# A helical minibinder against a Synechococcales nucleotidyl transferase domain protein

Let's begin with the surface the binder covers: a patch of short helices, loops and a strand, with the target's N-terminal segment alongside. It belongs to a polymerase nucleotidyl transferase domain-containing protein from Synechococcales.

The target sequence, possibly a single domain of that protein: MPVRSLTQSVLRWPQPEPVLQEVRAWADEQRRLRPSLRRVGLFGSYGRGTASVGSDLDLLLIDEAADGPQHQRLCSWPLERLPLSCDALVLTPAELEQLFGGSSRMAQELKTDLLWLN

The starting binder, 76 residues long: SVEEIAQALLEAFEELFEIVKSLVEDPGADDADIHYYYYEALKLYMAAIKFYREYRDYEREEKIKKLLRELKEIRQ

Predicted structure:
Amino acid sequence: MPVRSLTQSVLRWPQPEPVLQEVRAWADEQRRLRPSLRRVGLFGSYGRGTASVGSDLDLLLIDEAADGPQHQRLCSWPLERLPLSCDALVLTPAELEQLFGGSSRMAQELKTDLLWLN
Amino acid sequence: SVEEIAQALLEAFEELFEIVKSLVEDPGADDADIHYYYYEALKLYMAAIKFYREYRDYEREEKIKKLLRELKEIRQ
């Protein structure tokens, strides 16, 4: 059975409002445990408020201590404890400033979609 | 059956574990590939954990938790 098909057969997708509450709790706990984490935001469908059944979470973590490639950054955060599958972009404050100072489609989409949780 | 699903989830995770491990240990591996397979493994993990908790499969729950911890600790 393909991985995608197997995961879909056993998952139930929760409603967006309880998901947002759990994500806020996760973010608050992470900021308490790791003070280098300055901000947490949601983007994608949850950031836009258009989330539906099957939507994944997309988090933006602003971490002063972030270093190395994205997969190494992701491994250090307990994303598996979130209520839904979650991809994340982990940036330093300087990297965020550089991204928003540019004119890329990603920067514009984040400026439109991003919902800061703190 | 419940047993068949429980075992299939673990075996699928172990397969993804080996893929990520081989990529992390390969100096030439593309970070985007490592990220992709790690995210796939994480999605499968979360489905498996929910399943094992629902059916009280404590042994497989503990095994897959240990595997994820090991996966996070692999470095080139």

The binder's second helix makes most of the contact, running from the target's Pro69 and His71, past Cys75 and Glu80, to Leu84 and Ser85. Its first helix meets the target's N-terminal segment, and its third reaches the target's Glu80. Every complex here is a computer model, and every binding outcome is predicted rather than measured.

All mutations are in the binder. We compare each mutant with the current lead, the best design so far, beginning with the starting sequence.

## Leucine 68 to arginine

We can label leucine 68 to arginine as strongly affinity-reducing in the prediction. Leu68, on the third helix, rests against the target's Glu80. You might expect arginine to suit a glutamate, but the mutant cannot be placed reliably on the target. Perhaps this spot needs a compact nonpolar side chain.

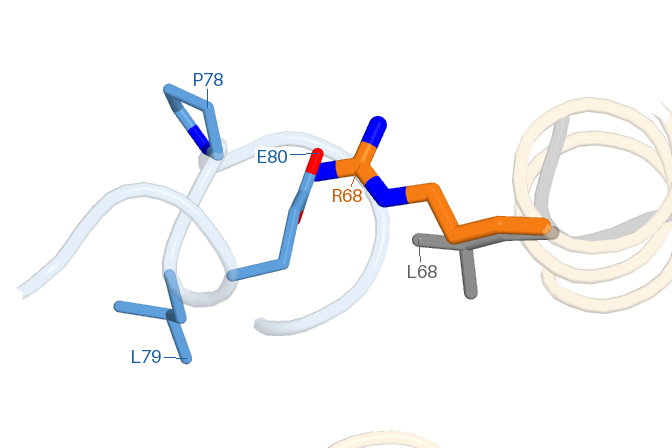
Leucine 68 to arginine, overlaid on the lead's pose, with the old side chain gray, the new one orange, and the target's Pro78, Leu79 and Glu80 blue. Each close-up shows one of several predicted models, with close polar atoms joined by dashes; the discussion ignores those that don't recur across predictions.

## Isoleucine 34 to asparagine

As a result of changing isoleucine 34 to asparagine, predicted affinity falls sharply. Ile34, early in the second helix, lies against the target's His71. With asparagine there is no dependable complex to inspect, so we can only infer that a small polar amide is a poor substitute for hydrocarbon beside that histidine.

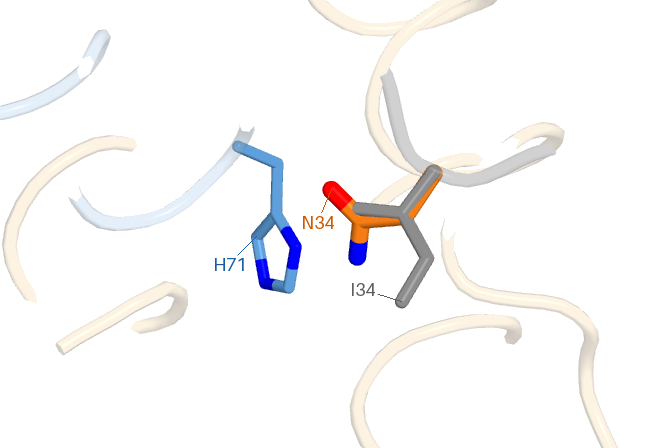
Isoleucine 34 to asparagine, overlaid on the lead's pose beside the target's His71.

## Aspartate 31 to proline

If we change aspartate 31 to proline, the binder is expected to bind far worse. Asp31 touches the target's Pro69 and His71 and hydrogen-bonds to the histidine. Proline's side chain cannot make that bond, and its ring constrains the backbone. Either could explain why the model finds no convincing fit.

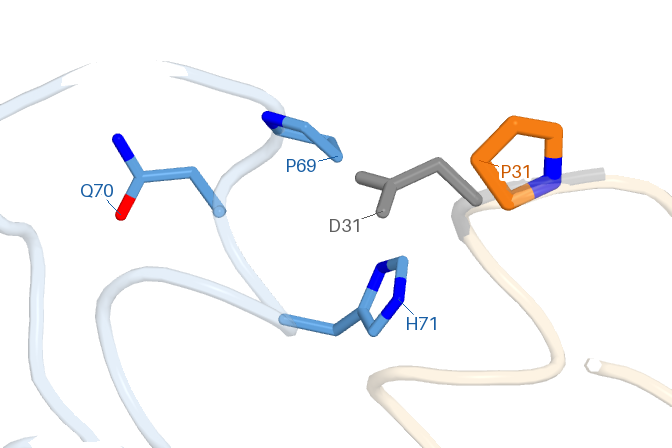
Aspartate 31 to proline, overlaid on the lead's pose near the target's Pro69, Gln70 and His71.

## Lysine 72 to leucine

Lysine 72 to leucine is predicted to be strongly affinity-reducing. Lys72 reaches from the third helix to form a salt bridge with the target's Glu80. Leucine has no charge to offer, and the mutant's placement becomes uncertain, suggesting that the charge pair helps position the binder. The starting design remains the current lead.

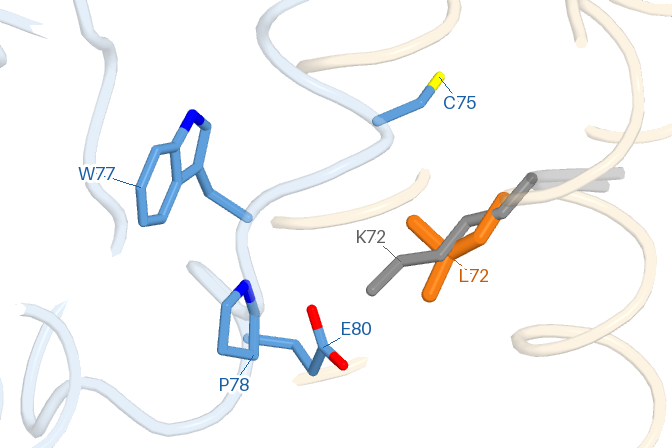
Lysine 72 to leucine, overlaid on the lead's pose near the target's Cys75, Trp77, Pro78 and Glu80.

## Histidine 35 to valine

With histidine 35 changed to valine, computed affinity increases greatly. His35, on the second helix, contacts the target's His71 and Leu74 and hydrogen-bonds to its Asp87. Valine gives up that bond, keeps the other contacts and adds the target's Gln70.

The neighbours respond too. The binder's Asp31 gains hydrogen bonds to the target backbone at Gln70 and His71. Its Tyr39 leaves the target's Asp56 and Cys86 and meets Leu74, while its Leu42 loses touch with the target's Glu80. Plausibly, a smaller nonpolar side chain lets this end of the helix settle closer. This mutant becomes the current lead.

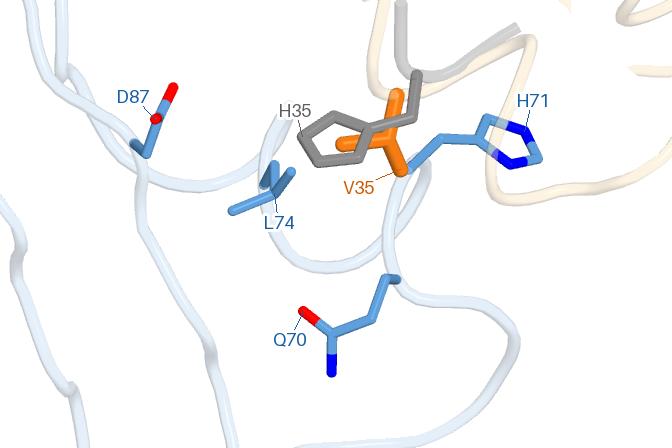
Histidine 35 to valine, with the target's Gln70, His71, Leu74 and Asp87.

## Leucine 9 to glutamate and arginine 75 to leucine

Give the binder both leucine 9 to glutamate and arginine 75 to leucine, and it is predicted to bind better. On the first helix, Leu9 leans on the target's Leu6, which Glu9 only grazes. On the third, Arg75 hardly reaches the target's Gln72, whereas Leu75 settles against the target's His71 and Cys75. The binder's Asp31 also gains contact with the target's Gln70.

The new nonpolar contact is an attractive explanation, but the mutations arrive together, so neither can claim the credit. Both carry forward in the current lead.

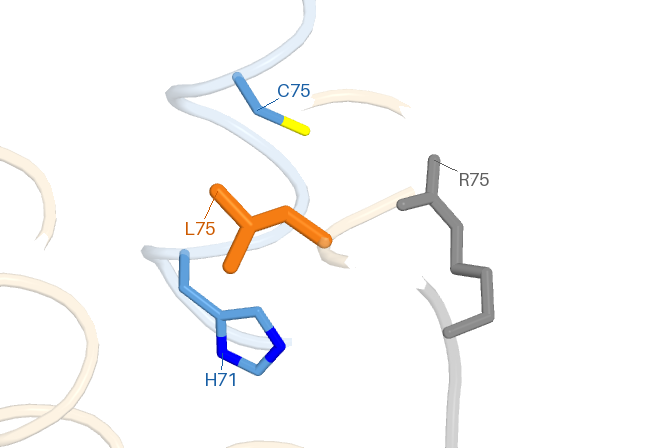
Arginine 75 to leucine, with the old binder overlaid on the new pose beside the target's His71 and Cys75.

## Tyrosine 38 to phenylalanine and methionine 46 to isoleucine

The prediction marks tyrosine 38 to phenylalanine with methionine 46 to isoleucine as affinity-reducing. Both sit on the second helix. Phe38 keeps the tyrosine's contacts with the target's Leu74 and Cys75. Met46 spans the target's Glu80, Leu84 and Ser85, but the shorter, branched isoleucine misses the serine.

Gains elsewhere apparently fail to compensate: the binder's Glu9 and Leu42 meet the target's Thr7 and Glu80, respectively, and its Lys50 hydrogen-bonds to the target backbone at Pro83. Methionine's reach may matter, although we cannot separate that from the lost tyrosine hydroxyl.

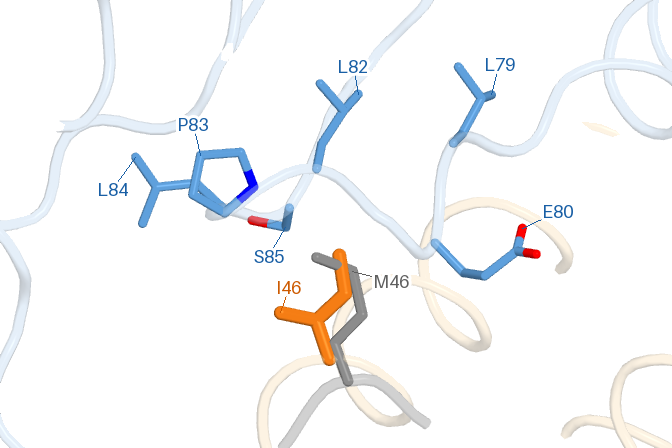
Methionine 46 to isoleucine, with target residues including Glu80, Pro83, Leu84 and Ser85.

## Tyrosine 36 to valine

After tyrosine 36 to valine, predicted affinity roughly holds. Neither side chain at this second-helix position keeps a consistent contact with the target, which probably explains the tolerance. A salt bridge appears between the binder's Lys43 and the target's Asp56, but the current lead stays as it is.

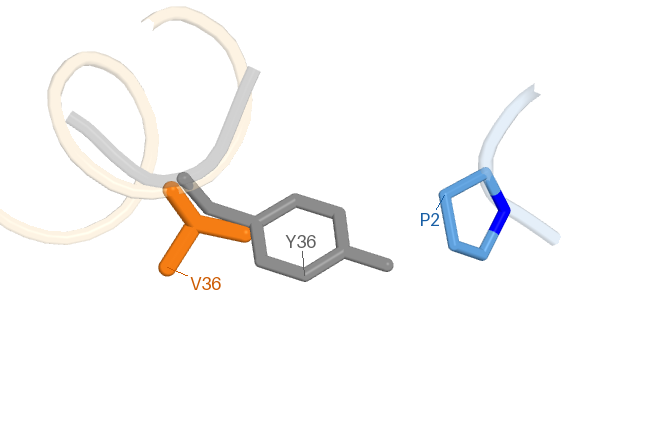
Tyrosine 36 to valine, with the target's Pro2.

## Valine 35 to alanine

If we take valine 35 to alanine, the model expects much weaker binding. Valine touches the target's Gln70, His71 and Leu74; alanine reaches only His71. The binder's Asp31 also stops resting against the target's Gln70. Taken with the histidine comparison, this suggests a preferred size: valine seems to fill a space that alanine leaves partly empty.

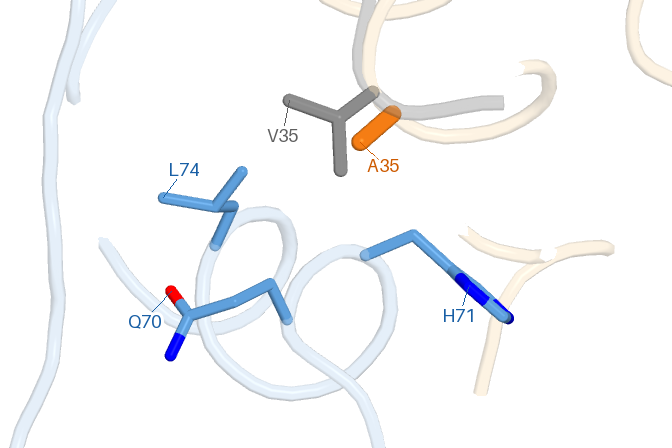
Valine 35 to alanine, with the target's Gln70, His71 and Leu74.

## Tyrosine 45 to asparagine

For tyrosine 45 to asparagine, the computed verdict is affinity-reducing. Tyr45, on the second helix, lies against the target's Glu80, while asparagine makes no lasting contact. The binder's Lys43 gains a salt bridge to the target's Asp56, but that seemingly cannot replace the broad surface of an aromatic ring.

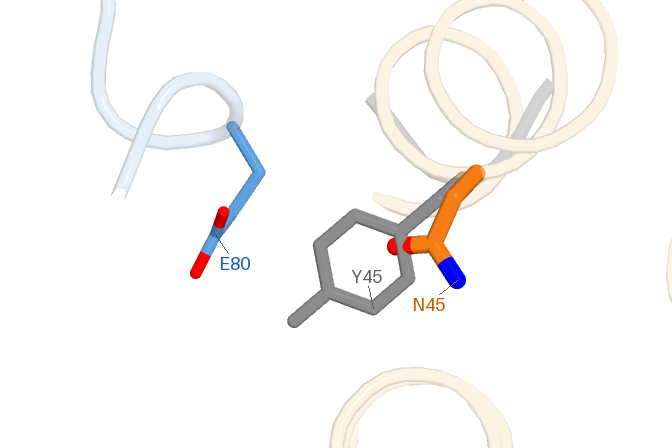
Tyrosine 45 to asparagine, with the target's Glu80.

## Glutamate 9 to threonine

When glutamate 9 goes to threonine, modelled affinity is about unchanged. Glu9 only brushes the target's Leu6 in this comparison, and the shorter threonine has no regular partner. There appears to be little to lose, and the current lead keeps glutamate.

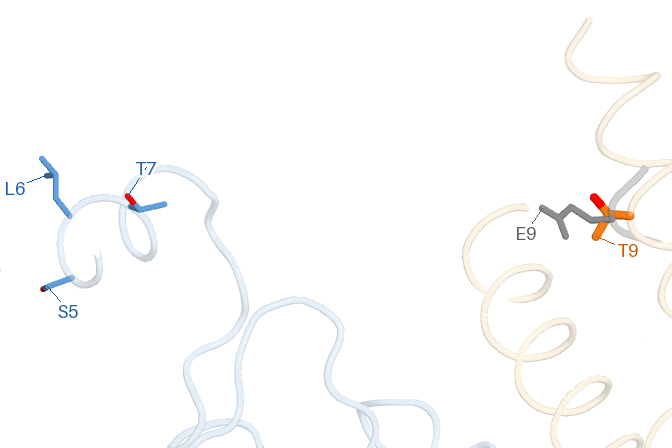
Glutamate 9 to threonine, with the target's Ser5, Leu6 and Thr7.

## Glutamate 9 to glutamine and tyrosine 36 to tryptophan

Given glutamate 9 to glutamine and tyrosine 36 to tryptophan, the binder is expected to bind much as before. Gln9 loses the faint contact with the target's Leu6, and Trp36, like the tyrosine, forms no stable contact. Neither the charge at 9 nor the bulk at 36 seems important, and neither mutation carries forward.

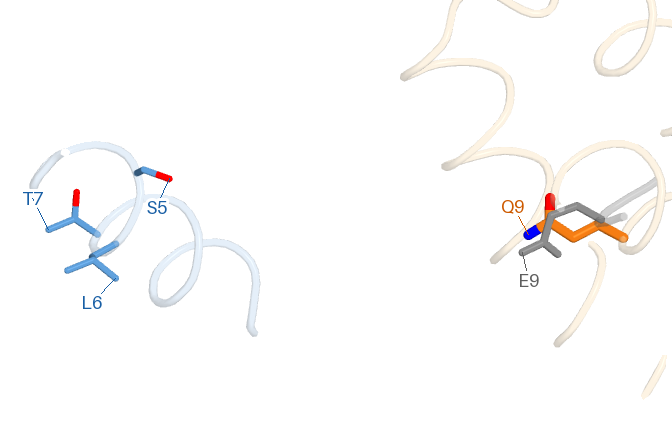
Glutamate 9 to glutamine, with the target's Ser5, Leu6 and Thr7.

## Phenylalanine 51 to tryptophan

Phenylalanine 51 to tryptophan comes out as affinity-neutral in the prediction. Phe51, late in the second helix, touches the target's Val10 in the starting complex but has no persistent partner in the current lead. The larger ring finds none either, and phenylalanine stays.

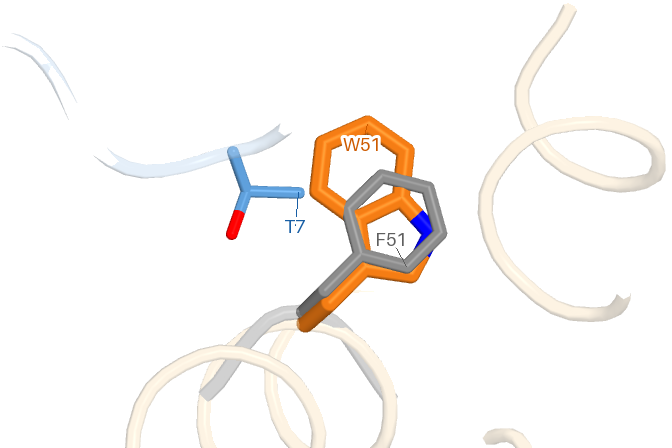
Phenylalanine 51 to tryptophan, with the target's Thr7.

## Tyrosine 39 to leucine

As a result of tyrosine 39 to leucine, predicted affinity increases. Tyr39, midway along the second helix, contacts the target's Leu74 and Asp87 and hydrogen-bonds to its backbone at Ala88. Leucine keeps only the Asp87 contact, while the binder's Lys43 gains a salt bridge with the target's Asp56.

We have seen that bridge in mutants that do not improve, so the contacts don't fully explain this result. Leucine may simply fit more comfortably. This mutant becomes the current lead.

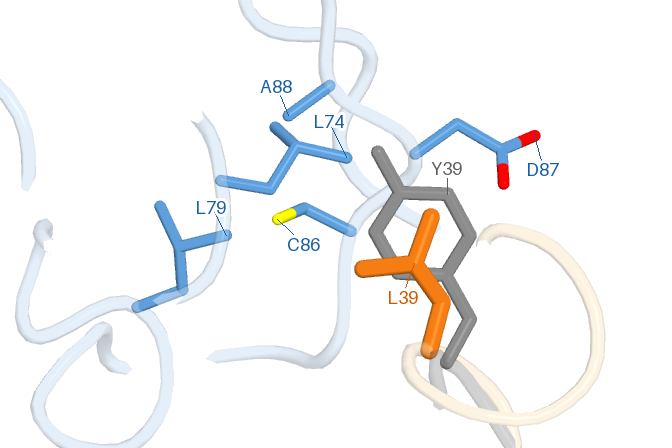
Tyrosine 39 to leucine, with the target's Leu74, Leu79, Cys86, Asp87 and Ala88.

## Leucine 68 to lysine and leucine 75 to serine

If we combine leucine 68 to lysine with leucine 75 to serine, binding is predicted to be far worse. Leu68 contacts the target's Glu80, and Leu75 covers the target's His71 and Cys75. With both made polar, no trustworthy arrangement emerges. This echoes arginine at 68, though we cannot divide the blame between the mutations.

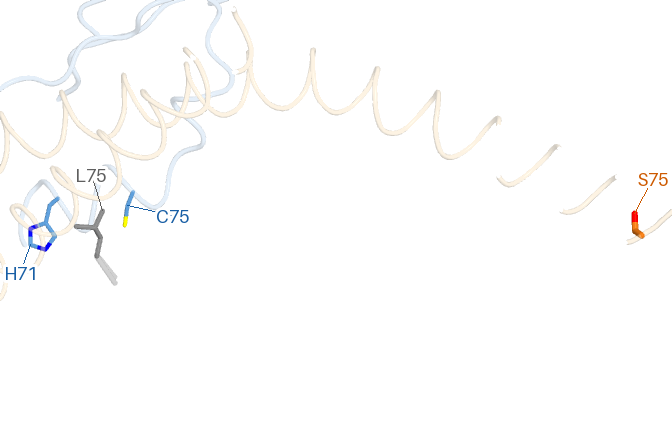
Leucine 75 to serine, overlaid on the lead's pose beside the target's His71 and Cys75.

## Lysine 72 to alanine

Our computed label for lysine 72 to alanine is strongly affinity-reducing. Alanine cannot form the salt bridge to the target's Glu80, and the model again fails to settle on a binding position. Both a large and a small nonpolar replacement fare badly, pointing to lysine's charge and reach as the likely requirement.

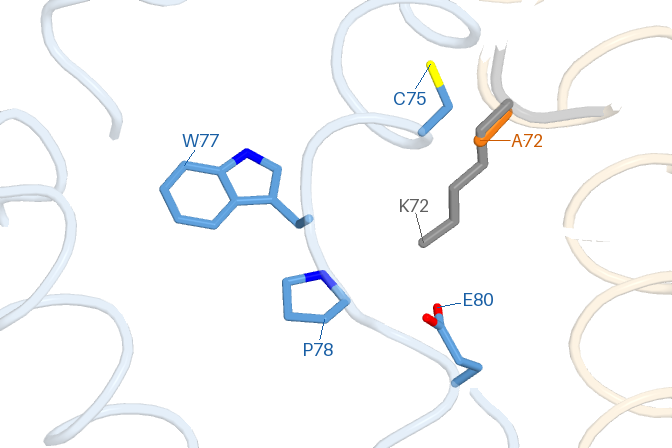
Lysine 72 to alanine, overlaid on the lead's pose near the target's Cys75, Trp77, Pro78 and Glu80.

## Leucine 75 to valine

With leucine 75 changed to valine, predicted affinity stays about level. Valine preserves the contacts with the target's His71 and Cys75, so a smaller hydrophobic side chain appears sufficient. Elsewhere, the binder's Glu9 loses interactions present in the current lead's model: contact with the target's Ser5 and hydrogen bonds to the target backbone at Leu6 and Thr7. These seem to count for little. Leu75 stays.

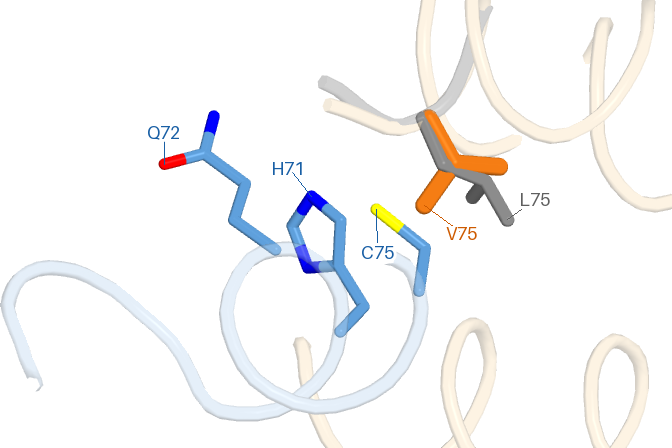
Leucine 75 to valine, with the target's His71, Gln72 and Cys75.

## Aspartate 33 to leucine

Change aspartate 33 to leucine, and the binder is expected to bind about equally well. Although this second-helix position adjoins the binder's Ile34, neither side chain engages the target consistently. That is presumably why trading a charge for hydrocarbon matters so little. The current lead is unchanged.

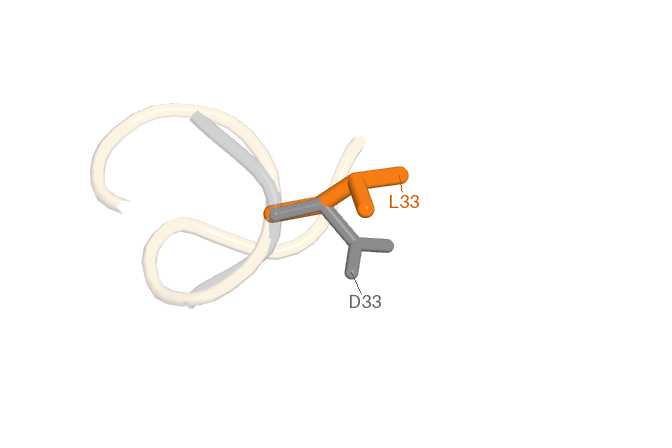
Aspartate 33 to leucine, with no target residue near enough to be drawn.

## The resulting design

The best design overall carries leucine 9 to glutamate, histidine 35 to valine, tyrosine 39 to leucine and arginine 75 to leucine. It is predicted to bind far better than the start, and its interface is modelled with confidence.

Its sequence: SVEEIAQAELEAFEELFEIVKSLVEDPGADDADIVYYYLEALKLYMAAIKFYREYRDYEREEKIKKLLRELKEILQ

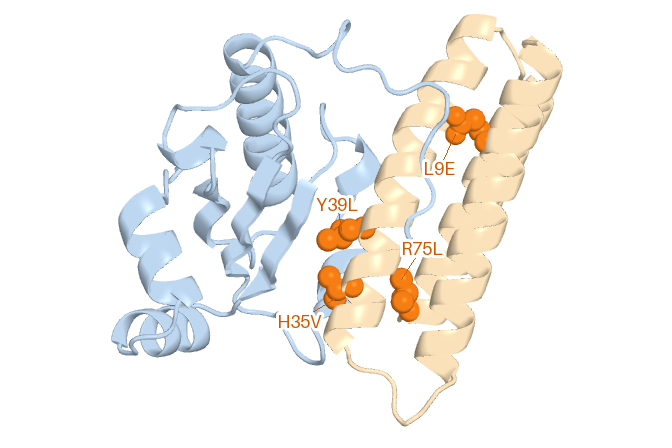
The whole final complex, with the target pale blue, the binder pale orange, and side chains that differ from the start as orange spheres.

## What this target wants from a binder

Around the target's His71, the predictions favor a hydrogen-bonding aspartate at binder position 31 and branched hydrophobic side chains nearby: isoleucine at 34, valine at 35, and leucine or valine at 75. Around the target's Glu80, they favor the binder's Lys72 for the salt bridge, with its Leu68 and Tyr45 lying against the glutamate. Facing the target's Asp87, they prefer leucine to tyrosine at binder position 39.

Binder positions 9, 33, 36 and 51 tolerate the replacements tried. What the predictions advise against is proline at 31, asparagine at 34 or 45, histidine or alanine at 35, a positive charge at 68, a nonpolar residue at 72, and the pairing of phenylalanine at 38 with isoleucine at 46.